The starting design was a nanobody directed at a PqqD family peptide modification chaperone from Clostridium sp.

Target: MLNLESKVIVNKTIETMDIDNEKAMIDLDTGKYYTLNETATVIWDCINSNCSVGDVVEKLISIYEIDIDECIENVNLFLEELEGNGLLKIG

Starting design: QVQLVESGGGLVQPGGSLRLSCAASGFTSRIEVMAWFRQAPGKEREGVSWLPLRIGGSTYVDSVKDRFTISRHNANNTVYLQMNMLKPEDTAIYYCAAEVRTGDALLQELEEYWGQGTQVTVSS

Structure prediction before any mutation:
């Protein structure tokens, strides 16, 4: 379980391409491709600028009308999914 | 039937040009990225160029920058690779690949499809 102060380290073998307000990602080690939808792209860009989980949550609630506890839960689930696919490391 | 069909390969002298095409058919889900890969004799398959099919910029491996151009024909699902200033080291089988989106998850793994390949030989 992540908290608001948790930091993440993005896997450096990931290449990205902008697709409108979304991203495509290539994991160069596995050869797998992914897309990030618009919301996930906001999260991804924030974690790549060295922000905390709390910073991500603040960004998201400034954009969307969402309950903060629900937002934290969804962010944590997404980050765990990224880690499970080897796209980042949670420190 | 999902298909990717490459064409346009052949034998060309150093410094010459070729234009590869890849026709995609039978796809019912959205193709997000079309790409060209190549495999030289005795080497691993490597990426050459990527084209997001929605608004976005094309990408190239450094060894082909300023010589190769990836593009698409808007009226059909055909992607091209214009190859200029060809060198012997560009000799390879060139494969078209399509990365297909089947869902709208926050993180959505794409399904990958490959063509059969087309031979490009750069030789005197």
């Amino acid at each position: 379980m992540l908290n608001l102060e948790s930091k993440v380290i993005v896997n450096k073998t990931i290449e990205t391409m902008d697709i409108d307000n979304e991203k495509a990602m290539i994991d160069l080690d596995t050869g797998k491709y992914y897309t990030l939808n618009e919301t996930a792209t906001v999260i991804w860009d924030c974690i790549n600028s060295n922000c905390s989980v709390g910073d991500v949550v603040e960004k998201l609630i400034s954009i969307y009308e969402i309950d903060i506890d629900e937002c934290i839960e969804n962010v944590n689930l997404f980050l765990e999914e990224l880690e499970g696919n080897g796209l980042l490391k949670i420190g | 039937q999902v298909q990717l069909v490459e064409s346009g390969g052949g034998l060309v002298q150093p410094g010459g040009s070729l234009r590869l095409s890849c026709a995609a058919s039978g796809f019912t889900s959205r193709i997000e990225v079309m790409a060209w890969f190549r495999q030289a004799p005795g080497k691993e398959r490597e990426g050459v160029s990527w084209l997001p099919l929605r608004i976005g910029g094309s990408t190239y491996v450094d060894s082909v920058k300023d010589r190769f151009t990836i593009s698409r024909h808007n009226a059909n699902n055909t992607v091209y690779l214009q190859m200029n200033m060809l060198k012997p080291e560009d000799t390879a089988i060139y494969y078209c690949a399509a990365e297909v989106r089947t869902g709208d998850a926050l993180l959505q793994e794409l399904e990958e499809y490959w063509g059969q390949g087309t031979q490009v030989t750069v030789s005197s």

All structures and binding outcomes here were computed, not measured. Residues are numbered sequentially along each chain, without an antibody numbering scheme.

The binder's CDR3 loop lay along a target strand, with Leu106, Gln108 and Leu110 forming backbone hydrogen bonds to target Asn37, Thr35 and Tyr33, respectively. Binder Leu107 reached between that strand and a helix. Binder Val33, Trp50 and Pro52 covered a patch around target Met17, while binder Arg54 and Arg101 formed salt bridges with target Glu22.

## Mutant 1: Positions 110 and 112

As a result of changing leucine 110 to proline and glutamate 112 to glycine, much predicted affinity was lost. Binder Leu110 had rested against target Tyr33, Tyr34 and Thr35, whereas Glu112 only grazed the target. The mutant could not be placed reliably. Proline cannot donate a backbone hydrogen bond and may have disrupted the strand pairing, although the mutations were not separated.

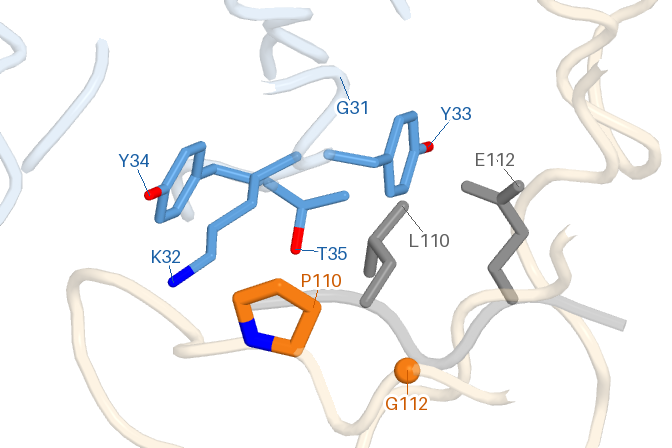
Leucine 110 to proline and glutamate 112 to glycine (old side chains gray, new orange), with target Gly31 through Thr35 in blue. Dashes in these pictures mark polar contacts in a single prediction; the text counts only contacts that most of the models share.

## Mutant 2: Position 52

For the proline 52 to valine mutant, predicted affinity declined. Valine still touched target Met17 and Ile19, but nearby contacts shifted, and binder Trp50 lost its hydrogen bond to target Tyr33. The rigid proline ring may have helped position CDR2.

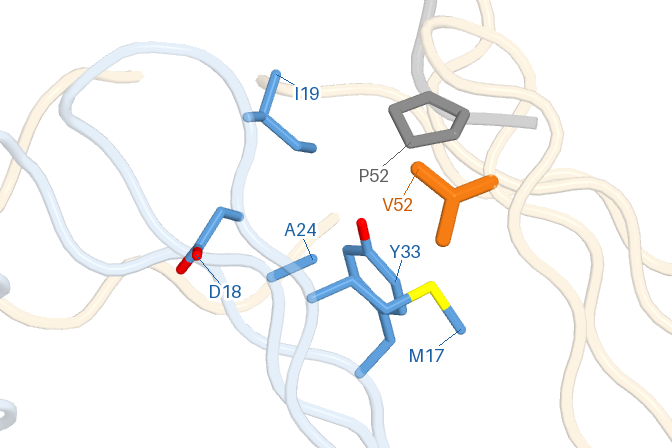
Proline 52 to valine, with target Met17, Ile19 and Tyr33.

## Mutant 3: Position 107

With leucine 107 changed to asparagine, the target was predicted to be engaged far worse than by the working design. Leucine had nestled among target Tyr34, Leu36, Glu81, Leu82 and Leu87, and no dependable complex emerged without it. This largely hydrophobic pocket probably offered a polar amide little compensation for leaving water.

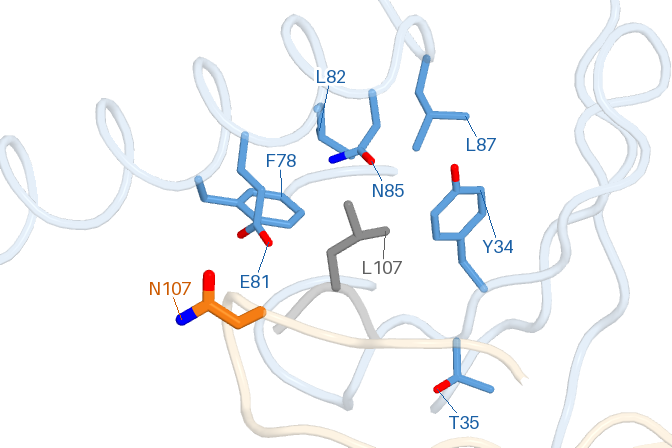
Leucine 107 to asparagine, superimposed on the earlier pose, with target Tyr34, Leu82 and Leu87.

## Mutant 4: Position 112

Changing glutamate 112 to threonine cost predicted affinity. Glutamate had skimmed target Gly31 and Tyr33, and threonine skimmed only Tyr33. Such marginal contacts did not explain the loss.

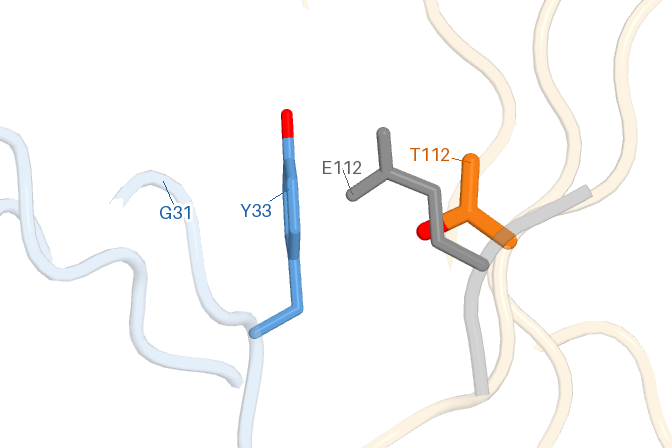
Glutamate 112 to threonine, with target Gly31 and Tyr33.

## Mutant 5: Position 109

For glutamate 109 to arginine, computed affinity fell. Arginine retained the contact with target Tyr34 but also lay against target Lys32. Repulsion between these positive side chains was a plausible cause.

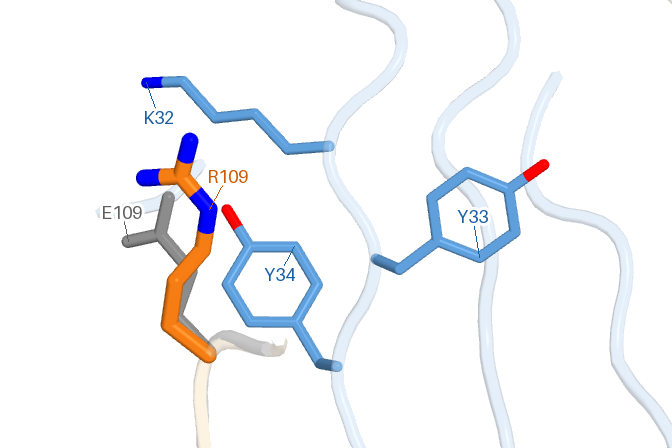
Glutamate 109 to arginine, with target Lys32 and Tyr34.

## Mutant 6: Position 99

With glutamate 99 changed to aspartate, modelled binding was weaker than the working design's. Glutamate had leaned on target Tyr33, whereas the mutant's placement was uncertain. Aspartate has the same charge but is one methylene shorter, suggesting that reach mattered.

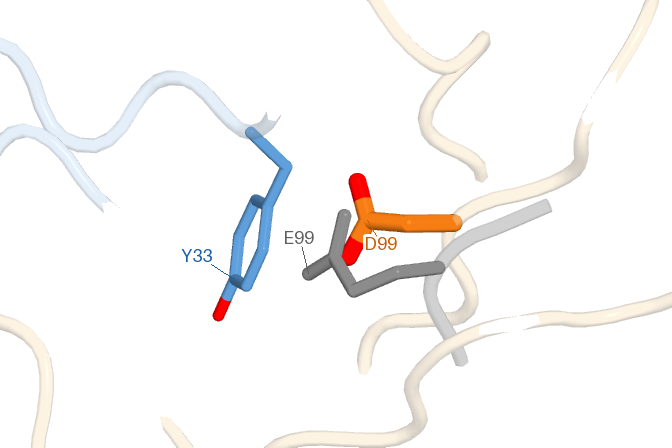
Glutamate 99 to aspartate, with target Tyr33.

## Mutant 7: Position 109

Changing glutamate 109 to tryptophan brought a large loss of predicted affinity. No trustworthy arrangement remained to inspect. The bulky indole may have fitted poorly where glutamate had met target Tyr34, and it also removed a negative charge near target Lys32.

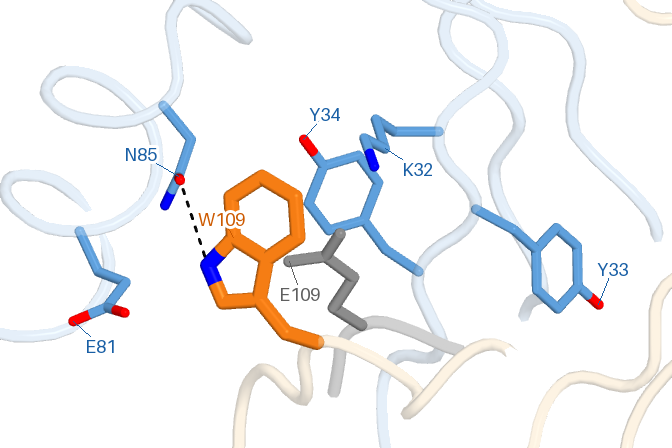
Glutamate 109 to tryptophan, with target Lys32, Tyr34 and Asn85.

## Mutant 8: Positions 106 and 110

For leucine 106 to serine combined with leucine 110 to valine, predicted affinity dropped steeply. Binder Leu106 had contacted target Thr39, Ala40 and Phe78, and Leu110 had lain along the target strand. The mutant had no well-defined orientation. Reduced hydrophobic contact at either position could have been responsible.

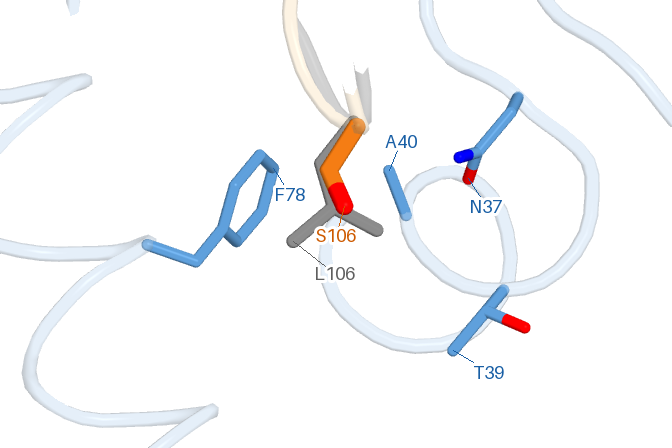
Leucine 106 to serine, with target Thr39, Ala40 and Phe78.

## Mutant 9: Position 106

With leucine 106 changed to isoleucine, the target was predicted to be engaged about as well as before. Isoleucine kept the backbone bond to target Asn37 and the contact with Phe78, while leaving Thr39 and Ala40 to rest against Asn37. The site seemed tolerant of shape, but the starting sequence remained the working design.

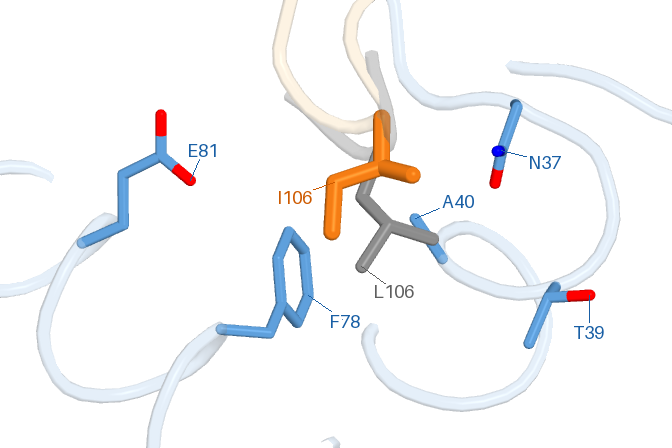
Leucine 106 to isoleucine, with target Asn37 and Phe78.

## Mutant 10: Positions 99 and 108

As a result of changing glutamate 99 to phenylalanine and glutamine 108 to tyrosine, computed affinity fell sharply. The original residues had met target Tyr33 and the backbone of Thr35, respectively, but the new contacts could not be established. Either aromatic ring might have been difficult to accommodate.

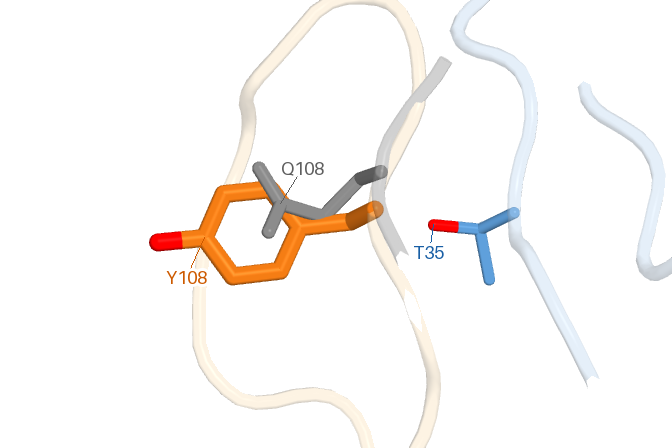
Glutamine 108 to tyrosine, with target Thr35.

## Mutant 11: Positions 99 and 106

For glutamate 99 to histidine combined with leucine 106 to alanine, predicted affinity improved, and this mutant became the working design. Histidine maintained contact with target Tyr33. Alanine gave up leucine's side-chain contacts but preserved the backbone bond to target Asn37. Elsewhere, binder Glu109 met target Lys32, and binder Glu32 no longer sat close to the like-charged target Glu22. Better electrostatics may have contributed, but neither mutation could be credited alone.

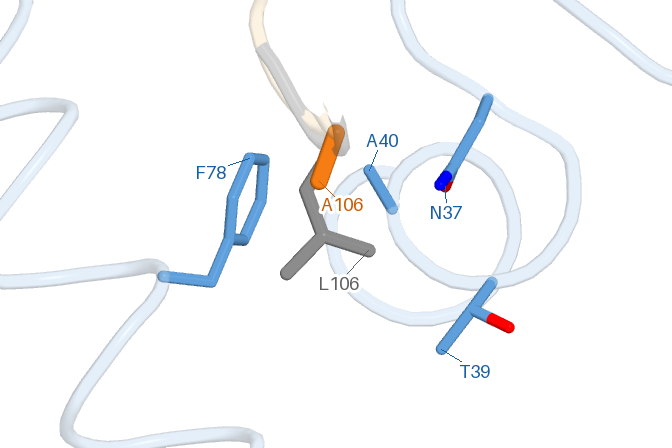
Leucine 106 to alanine, with target Asn37, Ala40 and Phe78.

## Mutant 12: Positions 101 and 106

With arginine 101 changed to leucine and alanine 106 to methionine, modelled binding was far weaker than the working design's. Leucine lost arginine's salt bridge to target Glu22 and hydrogen bond to Thr35. Methionine added contacts with target Asn37, Thr39, Ala40 and Phe78. The lost polar interactions, the added bulk, or both may have been costly.

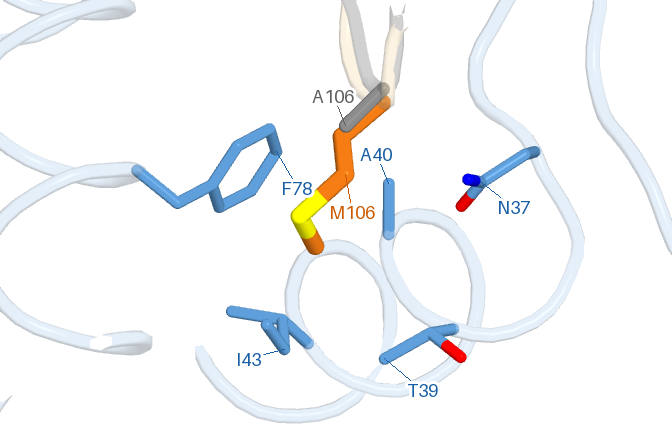
Alanine 106 to methionine, with target Asn37, Ala40 and Phe78.

## Mutant 13: Position 52

Changing proline 52 to valine in the updated working design lowered predicted affinity. Valine touched target Met17 but no longer Ile19, and binder Val33 and Trp50 both left Met17. As in mutant 2, the hydrogen bond from binder Trp50 to target Tyr33 disappeared, supporting a structural role for proline.

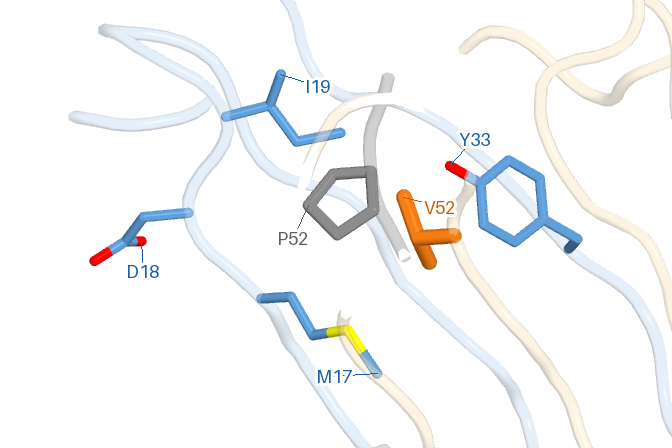
Proline 52 to valine, with target Met17, Ile19 and Tyr33.

## Mutant 14: Position 58

For serine 58 to alanine, predicted affinity rose, and the mutation joined the working design. Neither residue touched the target consistently. Binder Arg101 lost its salt bridge to target Glu22, and binder Glu109 left target Lys32, so the contacts did not account for the gain.

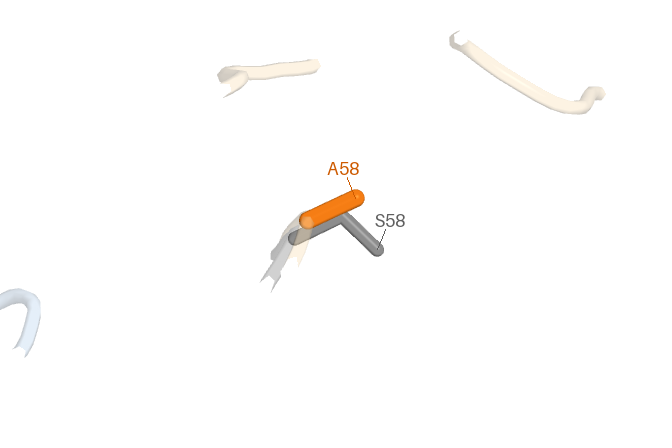
Serine 58 to alanine, with no target residue near enough to show.

## Mutant 15: Positions 105 and 108

With alanine 105 changed to serine and glutamine 108 to glutamate, predicted binding roughly matched the working design's, and neither mutation was kept. Serine brushed target Asn37, whereas alanine had made no lasting contact. Glutamate preserved the bond to target Thr35, which ran through the backbone and so did not need glutamine's side-chain amide.

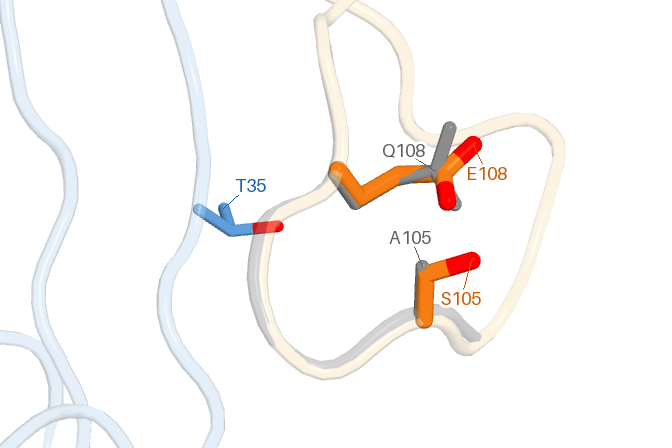
Alanine 105 to serine and glutamine 108 to glutamate, with target Thr35.

## Mutant 16: Positions 52 and 108

As a result of changing proline 52 to valine and glutamine 108 to glutamate, much computed affinity was lost. The backbone bond to target Thr35 persisted and valine added a contact with target Tyr33, but binder Val33 and Trp50 lost touch with target Met17. This resembled mutant 13, although valine's share of the larger loss was unresolved.

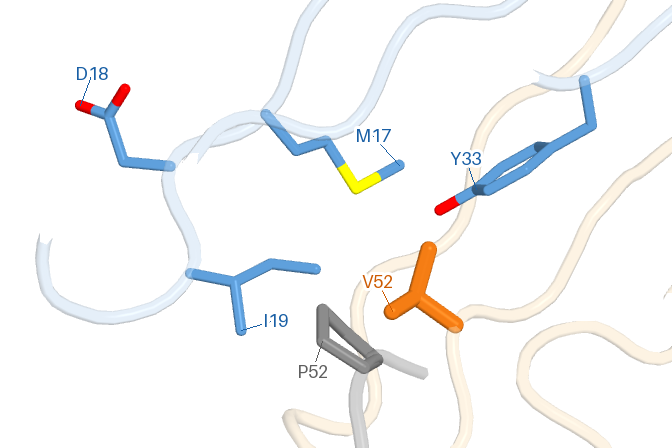
Proline 52 to valine, with target Met17, Ile19 and Tyr33.

## Mutant 17: Positions 54 and 109

For arginine 54 to lysine combined with glutamate 109 to proline, predicted affinity declined greatly. Lysine stayed against target Ile19 but lost the salt bridge to Glu22, which paired again with binder Arg101. Binder Trp50 also left target Met17. Proline still touched target Tyr34, yet may have strained the paired backbone. Either mutation could have caused the decline.

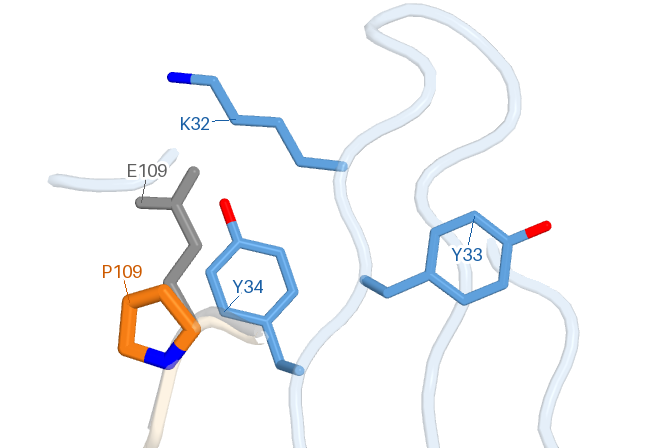
Glutamate 109 to proline, with target Lys32, Tyr33 and Tyr34.

## The resulting design

The best design combined glutamate 99 to histidine, leucine 106 to alanine and serine 58 to alanine. It was predicted to bind far better than the starting design, with moderate confidence in the interface.

Final design: QVQLVESGGGLVQPGGSLRLSCAASGFTSRIEVMAWFRQAPGKEREGVSWLPLRIGGATYVDSVKDRFTISRHNANNTVYLQMNMLKPEDTAIYYCAAHVRTGDAALQELEEYWGQGTQVTVSS

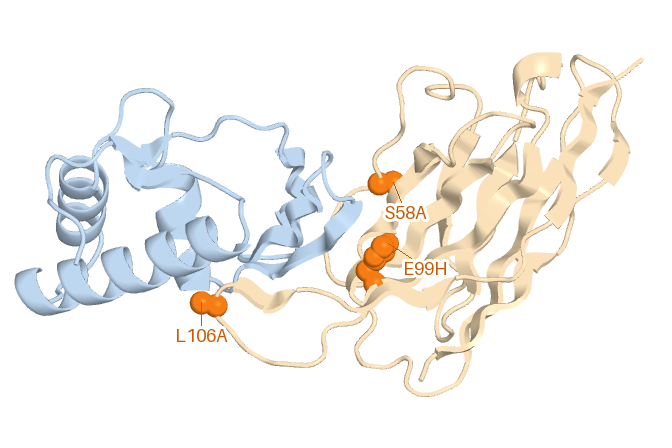
The final complex, with the target pale blue, the binder pale orange and the mutated side chains as orange spheres.

The predictions favored a CDR3 backbone paired with target Tyr33, Thr35 and Asn37, with hydrophobic binder Leu107 in the adjoining pocket and Leu110 along the strand. At binder position 106, a small alanine sufficed when accompanied by His99 against target Tyr33. In CDR2, the favored design kept aromatic Trp50 and rigid Pro52 over target Met17, positive Arg54 beside target Glu22, and Ala58 outside the contact surface.

On the binder, the predictions argued against asparagine at 107, valine at 52, aspartate at 99, threonine at 112, and arginine or tryptophan at 109. Prolines within the paired CDR3 segment also appeared best avoided, although they were tested only alongside other mutations.